# Fitting a minibinder to an archaeal HTH OST-type domain

The surface our binder covers is largely helical, with a stretch of aromatic and aliphatic side chains bordered by loops and acidic residues. It belongs to an HTH OST-type domain-containing protein from a Candidatus Bathyarchaeota archaeon.

Here is the target: MIGAYAIQAALADGATSTFLSYQRAVQPALPSAPSFEELQRATFRDMVKEAYKALKAEGVKDRQMCDGQIFMWLHDAYGFKASRADFKRMLIRAAEEDPEIQVSRDRSGILYVKVRSR

And here is the 76-residue starting binder: SRRRRRRRRYRRLVAFLKRKLKKYSREELERLARDVAYYFGLSEEFIEKFSDNPEDLIELISELLAAVFMSGLLSQ

Predicted structure:
Amino acid sequence: MIGAYAIQAALADGATSTFLSYQRAVQPALPSAPSFEELQRATFRDMVKEAYKALKAEGVKDRQMCDGQIFMWLHDAYGFKASRADFKRMLIRAAEEDPEIQVSRDRSGILYVKVRSR
Amino acid sequence: SRRRRRRRRYRRLVAFLKRKLKKYSREELERLARDVAYYFGLSEEFIEKFSDNPEDLIELISELLAAVFMSGLLSQ
């Protein structure tokens, strides 16, 4: 089992969230496995779907299913961290990537999320 | 406490990520681990410790991805 020391060692070993992964995109054998960035985006989409389903099961209505509700659920469940602006961008991107995820914006700029199973 | 709650959230997130990674073959996990190594600047020697066991690869990738989500490194 890899513990916290392995994570700290990886981070101390100079790991950064910089642009290193874009150089990998030139490799021709990409179709069989995702890049780490693709995995991050796919995982976020799955996290949004899980949060939506859990909130619906808790009785949260569509008019309450805003970006703040989704974020708070992910933070409470998983310790998820992001600025509000980054989280909104991630939601918009998730909706562009996955037809099951629908995002709309109200006049105030609040995003609302609906997940359709199909 | 906050530390205990953070550890619970971490373990829960790692478990979630491990479930998602189980669909990949050993070869796919090895390629992903090398991409993760490149992303984090980890040596190939570090990754080779896990290369023959898909469960070890899943654990490594899950823990690194969990750290990314909990740290806010996905900004942008």

Every structure and binding effect we discuss is computed by a prediction model, not measured. Each round makes two substitutions in the working design, the best so far, so we can seldom separate their effects.

## Round 1: E28F and F50Y

Binder E28, in helix 2, rests against target S32 and A33, while F50 has no lasting target contact. The pair is predicted to be very harmful. F28 reaches target A33 and P34, Y50 stays unengaged, and the binder moves. Binder Y24 loses P34, perhaps displaced by the new ring.

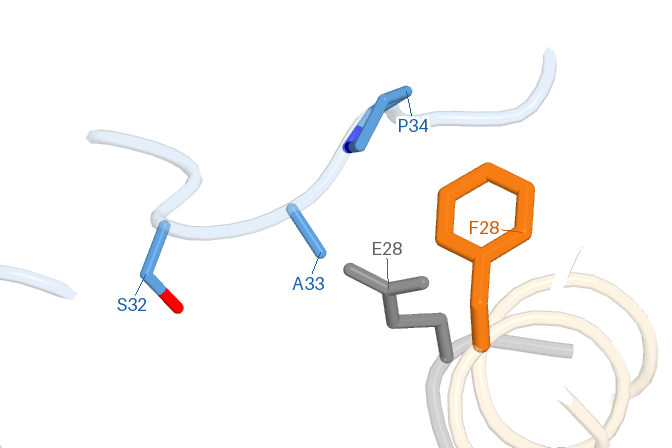
E28F beside target S32, A33 and P34, with the old side chain gray, the new one orange and target residues blue. Only one of the repeated predictions is pictured each time, with dashes for its possible hydrogen bonds; the description keeps to bonds found in a majority of the models.

## Round 2: F16L and F46L

Binder F16, in helix 1, spans target D46, M47, E50 and Y78; F46 makes no consistent contact. These substitutions are predicted to weaken binding. The binder repositions, and L16 retains only Y78, suggesting that leucine is too small for this patch.

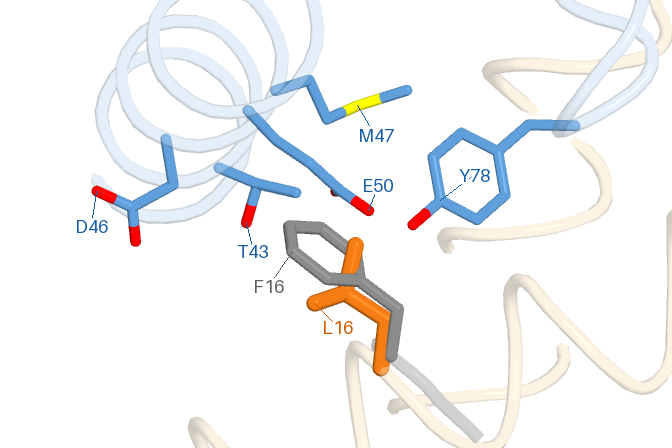
F16L with target T43, D46, M47, E50 and Y78.

## Round 3: L13M and F40H

Binder L13 touches target Y78, and F40, in helix 2, lies against target L11 and F36. The variant comes out behind in the prediction. M13 adds target M47, but H40 loses F36. A polar ring may suit that oily surface poorly.

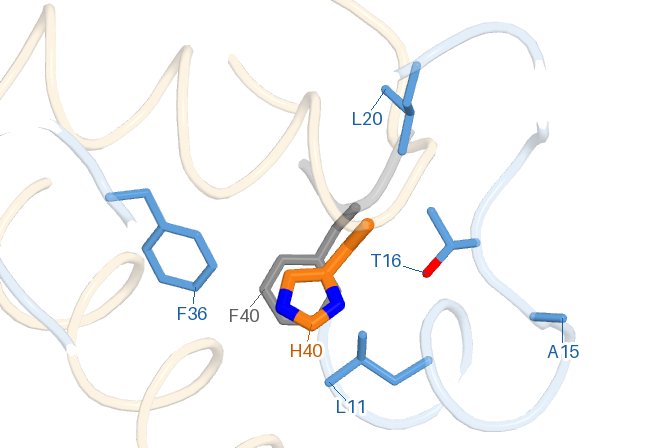
F40H with target L11, A15, T16, L20 and F36.

## Round 4: F46Y and E63N

Binder F46 has no regular partner, and E63, in helix 4, grazes target I2 and G3. The change is predicted to destabilize the complex. Y46 now brushes those residues and N63 disengages, small differences that leave the result unexplained.

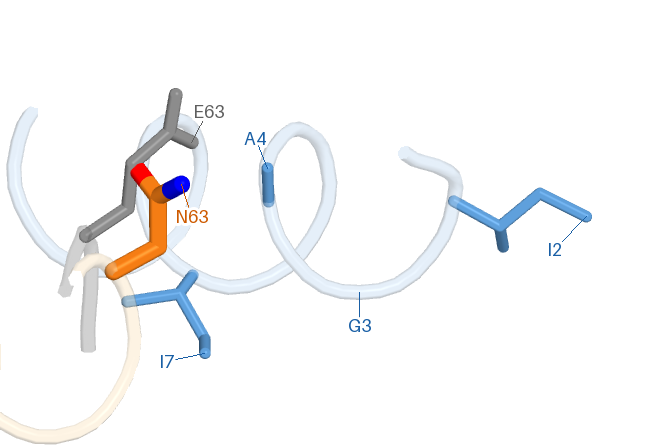
E63N near target I2, G3, A4 and I7.

## Round 5: V36A and Q76L

Binder V36 meets target F36, while Q76, at the tail's tip, has no settled contact. The pair is predicted to be helpful and becomes the working design. A36 keeps its partner, and L76 lies against target Q40, R41, F44 and M90. Burying a nonpolar tip plausibly accounts for the gain.

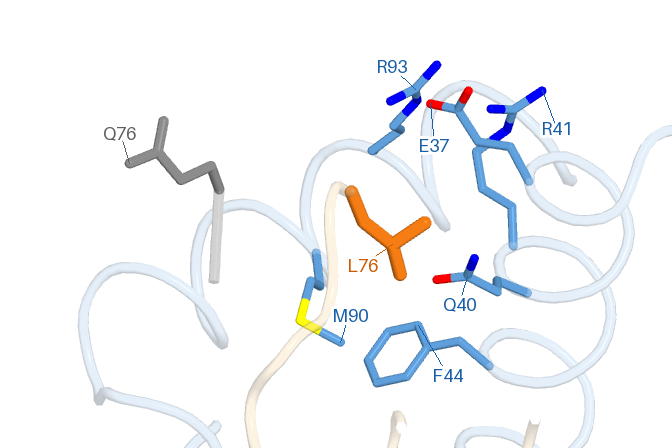
Q76L, with the old binder overlaid on the new pose, among target E37, Q40, R41, F44, M90 and R93.

## Round 6: K20I and S75L

Binder K20 forms a salt bridge with target D46, and tail residue S75 skims target E37 and Q40. This combination is predicted to strengthen binding, and we carry it forward. I20 gives up the bridge, but L75 nestles against target R24, F36, E37 and Q40, its backbone hydrogen bonding to Q40. That may outweigh both the lost bridge and L76's departure from Q40 and R41.

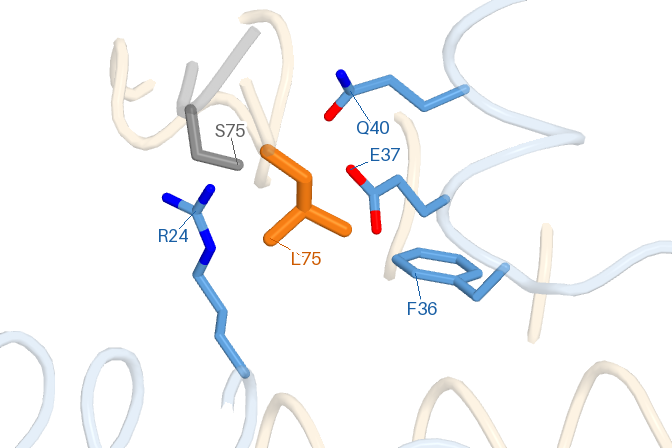
S75L with target R24, F36, E37 and Q40.

## Round 7: R12N and R31M

Binder R12 contacts target Y78 and hydrogen bonds to the backbone of target A77; R31 leans on target L30 and A33. The substitutions are predicted to be harmless, without a gain, so we leave them out. N12 keeps only Y78, and M31 moves to target P31 and S32. The hydrogen bond may be dispensable, or its loss offset.

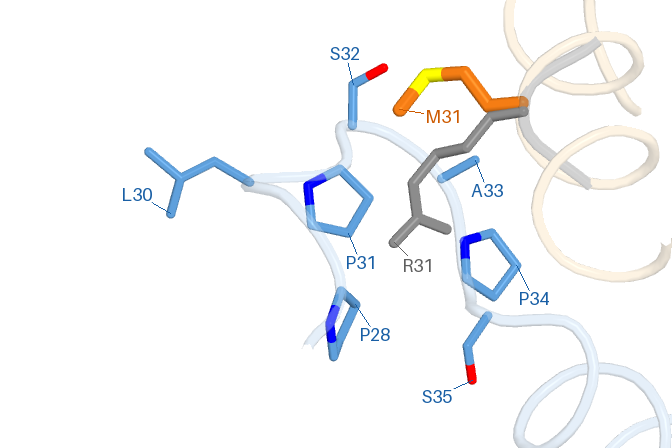
R31M along target P28, L30, P31, S32, A33, P34 and S35.

## Round 8: F40Y and S71L

Binder F40 covers target L11 and F36, and S71 lightly meets target L11 and K81. The prediction puts this variant behind. Y40 keeps both partners and L71 just reaches K81, but binder Y39 and V68 lose target F36. The added hydroxyl or the larger leucine may disturb nearby packing.

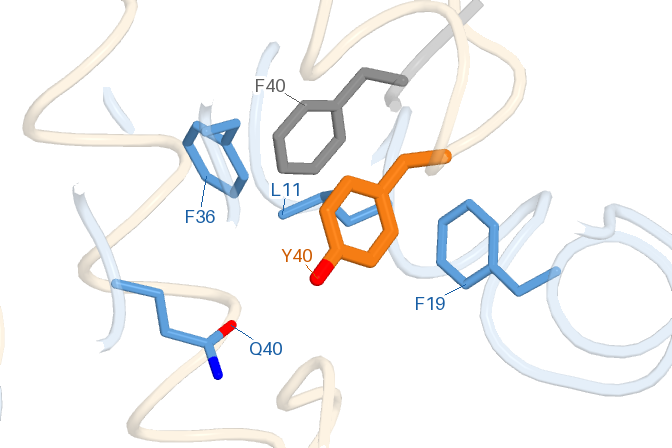
F40Y with target L11, F19, F36 and Q40.

## Round 9: F40I and L73F

We again replace binder F40, over target L11 and F36, along with tail residue L73, which touches target L20. Binding is predicted to weaken. I40 preserves both contacts, F73 switches to target F19, and binder L74 leaves target A82. Both replacements are nonpolar, so shape may be the difficulty.

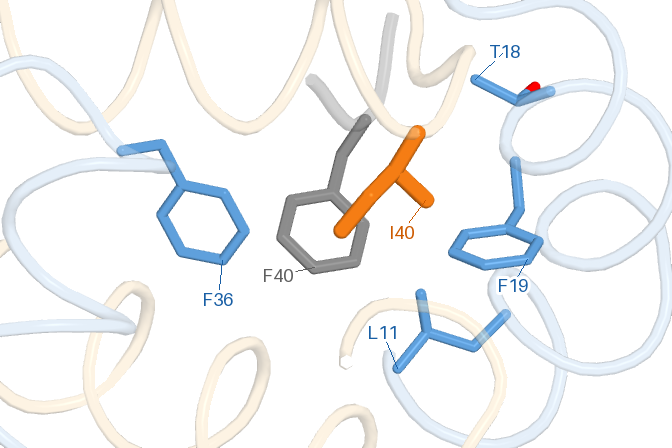
F40I with target L11, T18, F19 and F36.

## Round 10: R31E and F40D

Binder R31 sits by target L30 and A33, and F40 by target L11 and F36. Making both acidic is predicted to be harmful. In an altered pose, E31 hydrogen bonds to target S32 and the A33 backbone, while D40 loses its contacts. Placing a charge against hydrophobic surface is the likelier cost.

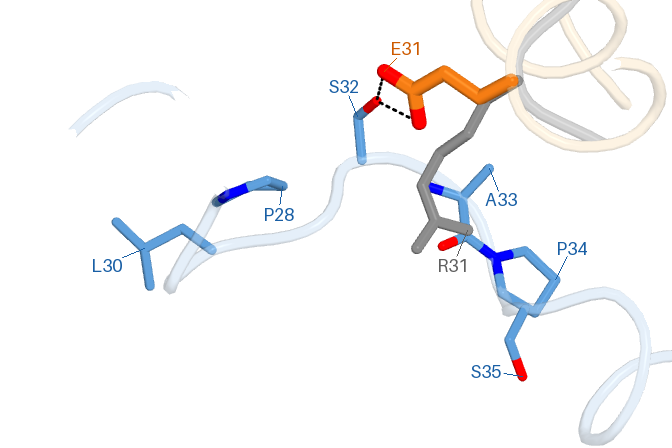
R31E along target P28, L30, S32, A33, P34 and S35.

## Round 11: L60V and L64R

In helix 4, binder L60 currently has no firm partner, while L64 contacts target I7. The pair is predicted to destabilize the complex severely. Neither new residue engages the target, and the binder shifts. Arginine probably fits badly where leucine met a nonpolar side chain.

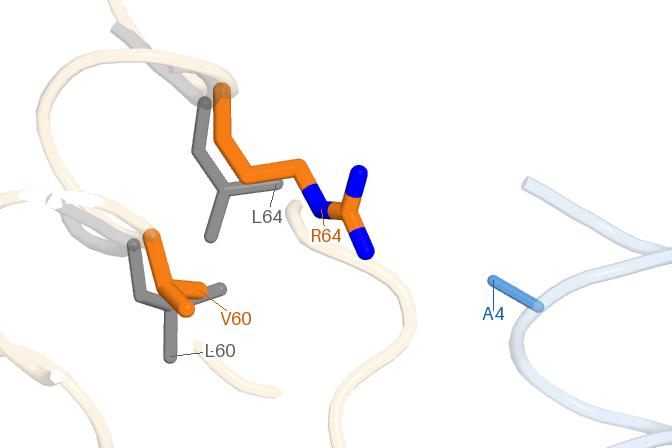
L64R and L60V near target A4, with the old binder overlaid on the new pose.

## Round 12: L64R and L76V

Binder L64, against target I7, changes this time with L76, which touches target D86 and M90 and makes a backbone hydrogen bond to target R24. The result falls behind in the prediction. The binder moves, R64 only grazes target F36, and V76 hardly reaches D86. Losing I7 again casts suspicion on arginine, though the shorter tip may also cost something.

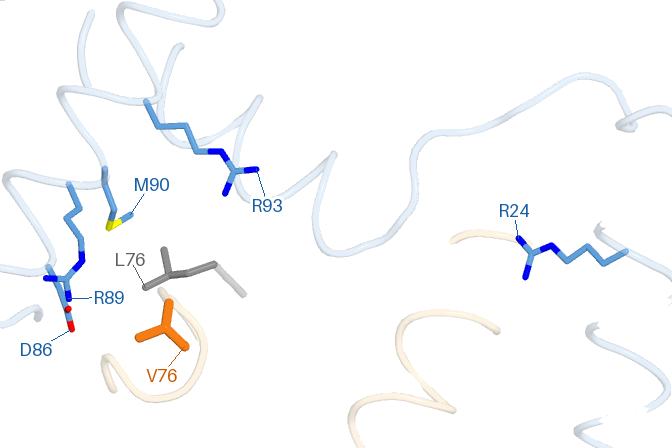
L76V with target R24, D86, R89, M90 and R93.

## Round 13: L32K and L65A

Binder L32 contacts target P34, S35 and L39, and L65 spans target F36, L39, Q40 and T43. These substitutions are predicted to weaken binding greatly. The binder resettles, with K32 hydrogen bonding to S35 but losing P34, and A65 keeping only F36. The new polar contacts apparently cannot replace the leucines' packing.

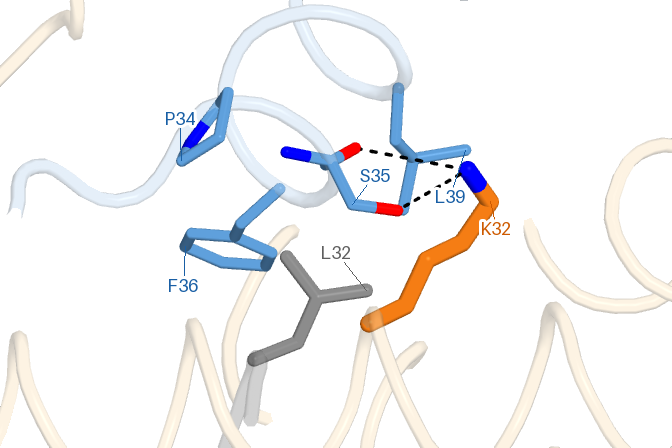
L32K with target P34, S35, F36 and L39.

## Round 14: V68I and S71T

Binder V68 touches target F36, and S71 skims target L11 and K81. The pair is predicted to be neutral and is not kept. I68 retains F36 and T71 still brushes K81, so there seems to be room for these extra methyl groups.

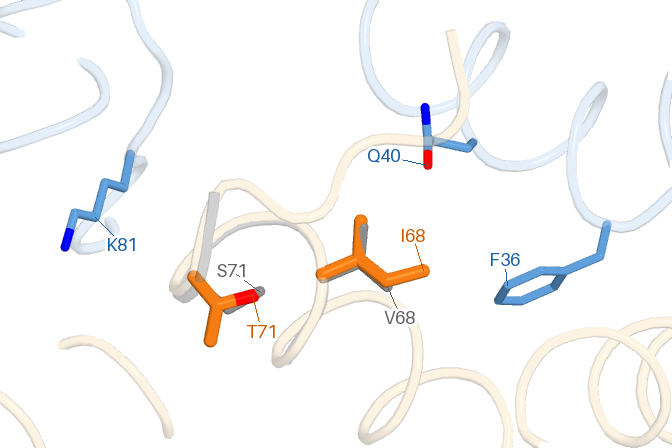
V68I and S71T by target F36, Q40 and K81, with the old binder overlaid on the new pose.

## Round 15: F40L and A67L

Binder F40 meets target L11 and F36, while A67 meets target I7. The variant comes out about level in the prediction, and the working design stays. L40 only grazes L11, and L67 skims target I7 and Q8. An aromatic ring at 40 is therefore not essential in this pairing, though the contacts do not explain why.

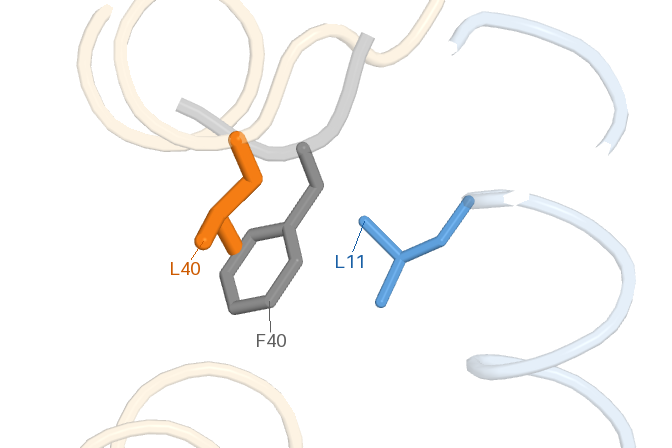
F40L beside target L11, with the old binder overlaid on the new pose.

## Round 16: Y10D and L74K

Binder Y10 lightly touches target G3 and Q8, and tail residue L74 rests on target A82 and M90. This change is predicted to be highly harmful. The binder is displaced, D10 has no lasting contact, and K74 merely brushes target Q40. Either charge could be responsible, though lysine seems a poor match for leucine's nonpolar site.

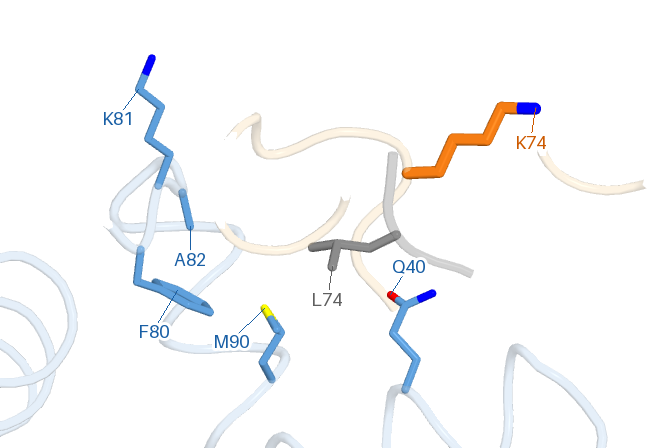
L74K with target Q40, F80, K81, A82 and M90.

## Round 17: R31S and S71T

Binder R31 lies against target L30 and A33, and S71 faintly contacts target L11 and K81. The pair is predicted to stabilize the complex, and we keep it. Both new residues touch the target only lightly, but the tail rearranges: L74 makes a backbone hydrogen bond to target Q40, and L75 takes over target A82. That may explain the gain. S71T appeared in a neutral pair earlier, which hints at a role for R31S without isolating it.

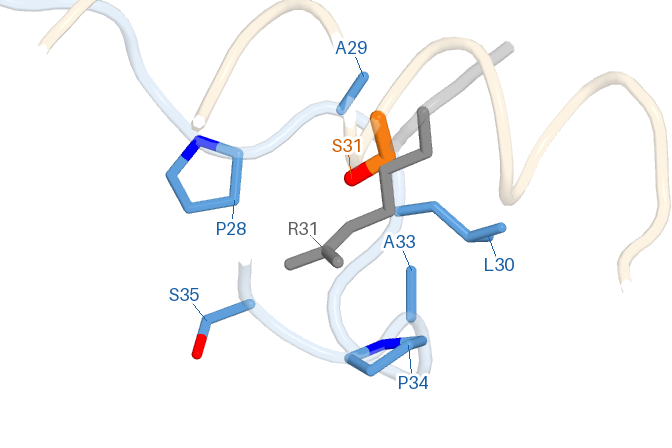
R31S along target P28, A29, L30, A33, P34 and S35.

## The resulting design

The best design overall comes from round 17. It carries K20I, R31S, V36A, S71T, S75L and Q76L, and comes out far ahead of the start, with a confidently predicted interface.

Its sequence is: SRRRRRRRRYRRLVAFLKRILKKYSREELESLARDAAYYFGLSEEFIEKFSDNPEDLIELISELLAAVFMTGLLLL

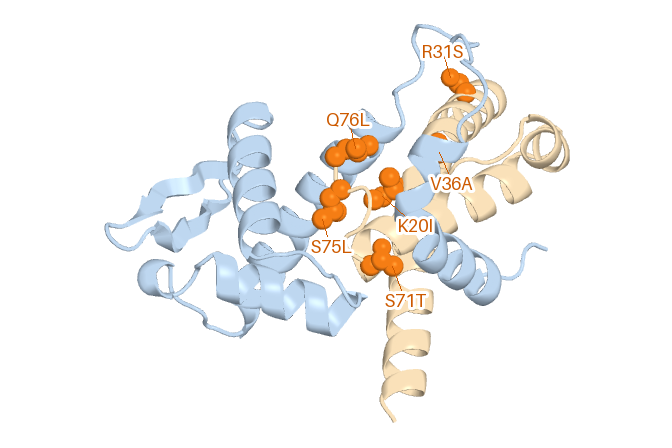
The whole final complex, with the target pale blue, the binder pale orange and side chains that differ from the start as orange spheres.

## What this target wants

The predictions favor broad nonpolar coverage. That means binder F16 over target M47, E50 and Y78, leucines at 32 and 65 around target L39, and leucine at 64 against target I7. Binder position 40, facing target L11 and F36, suits phenylalanine, with leucine tolerated in one pairing. Binder R9's salt bridge to target D76 and F69's backbone hydrogen bond with target K81 appear in both the starting and final models, but neither residue was varied.

The predictions also favor a leucine-rich tail at binder positions 73 to 76, reaching around target F19, Q40, A82 and M90, and they accept small residues at 31, 36 and 71. Because the substitutions came in pairs, the cautions are provisional: avoid charges at binder positions 10, 32, 40, 64 and 74, smaller side chains at 16 and 65, and a bulky ring at 28.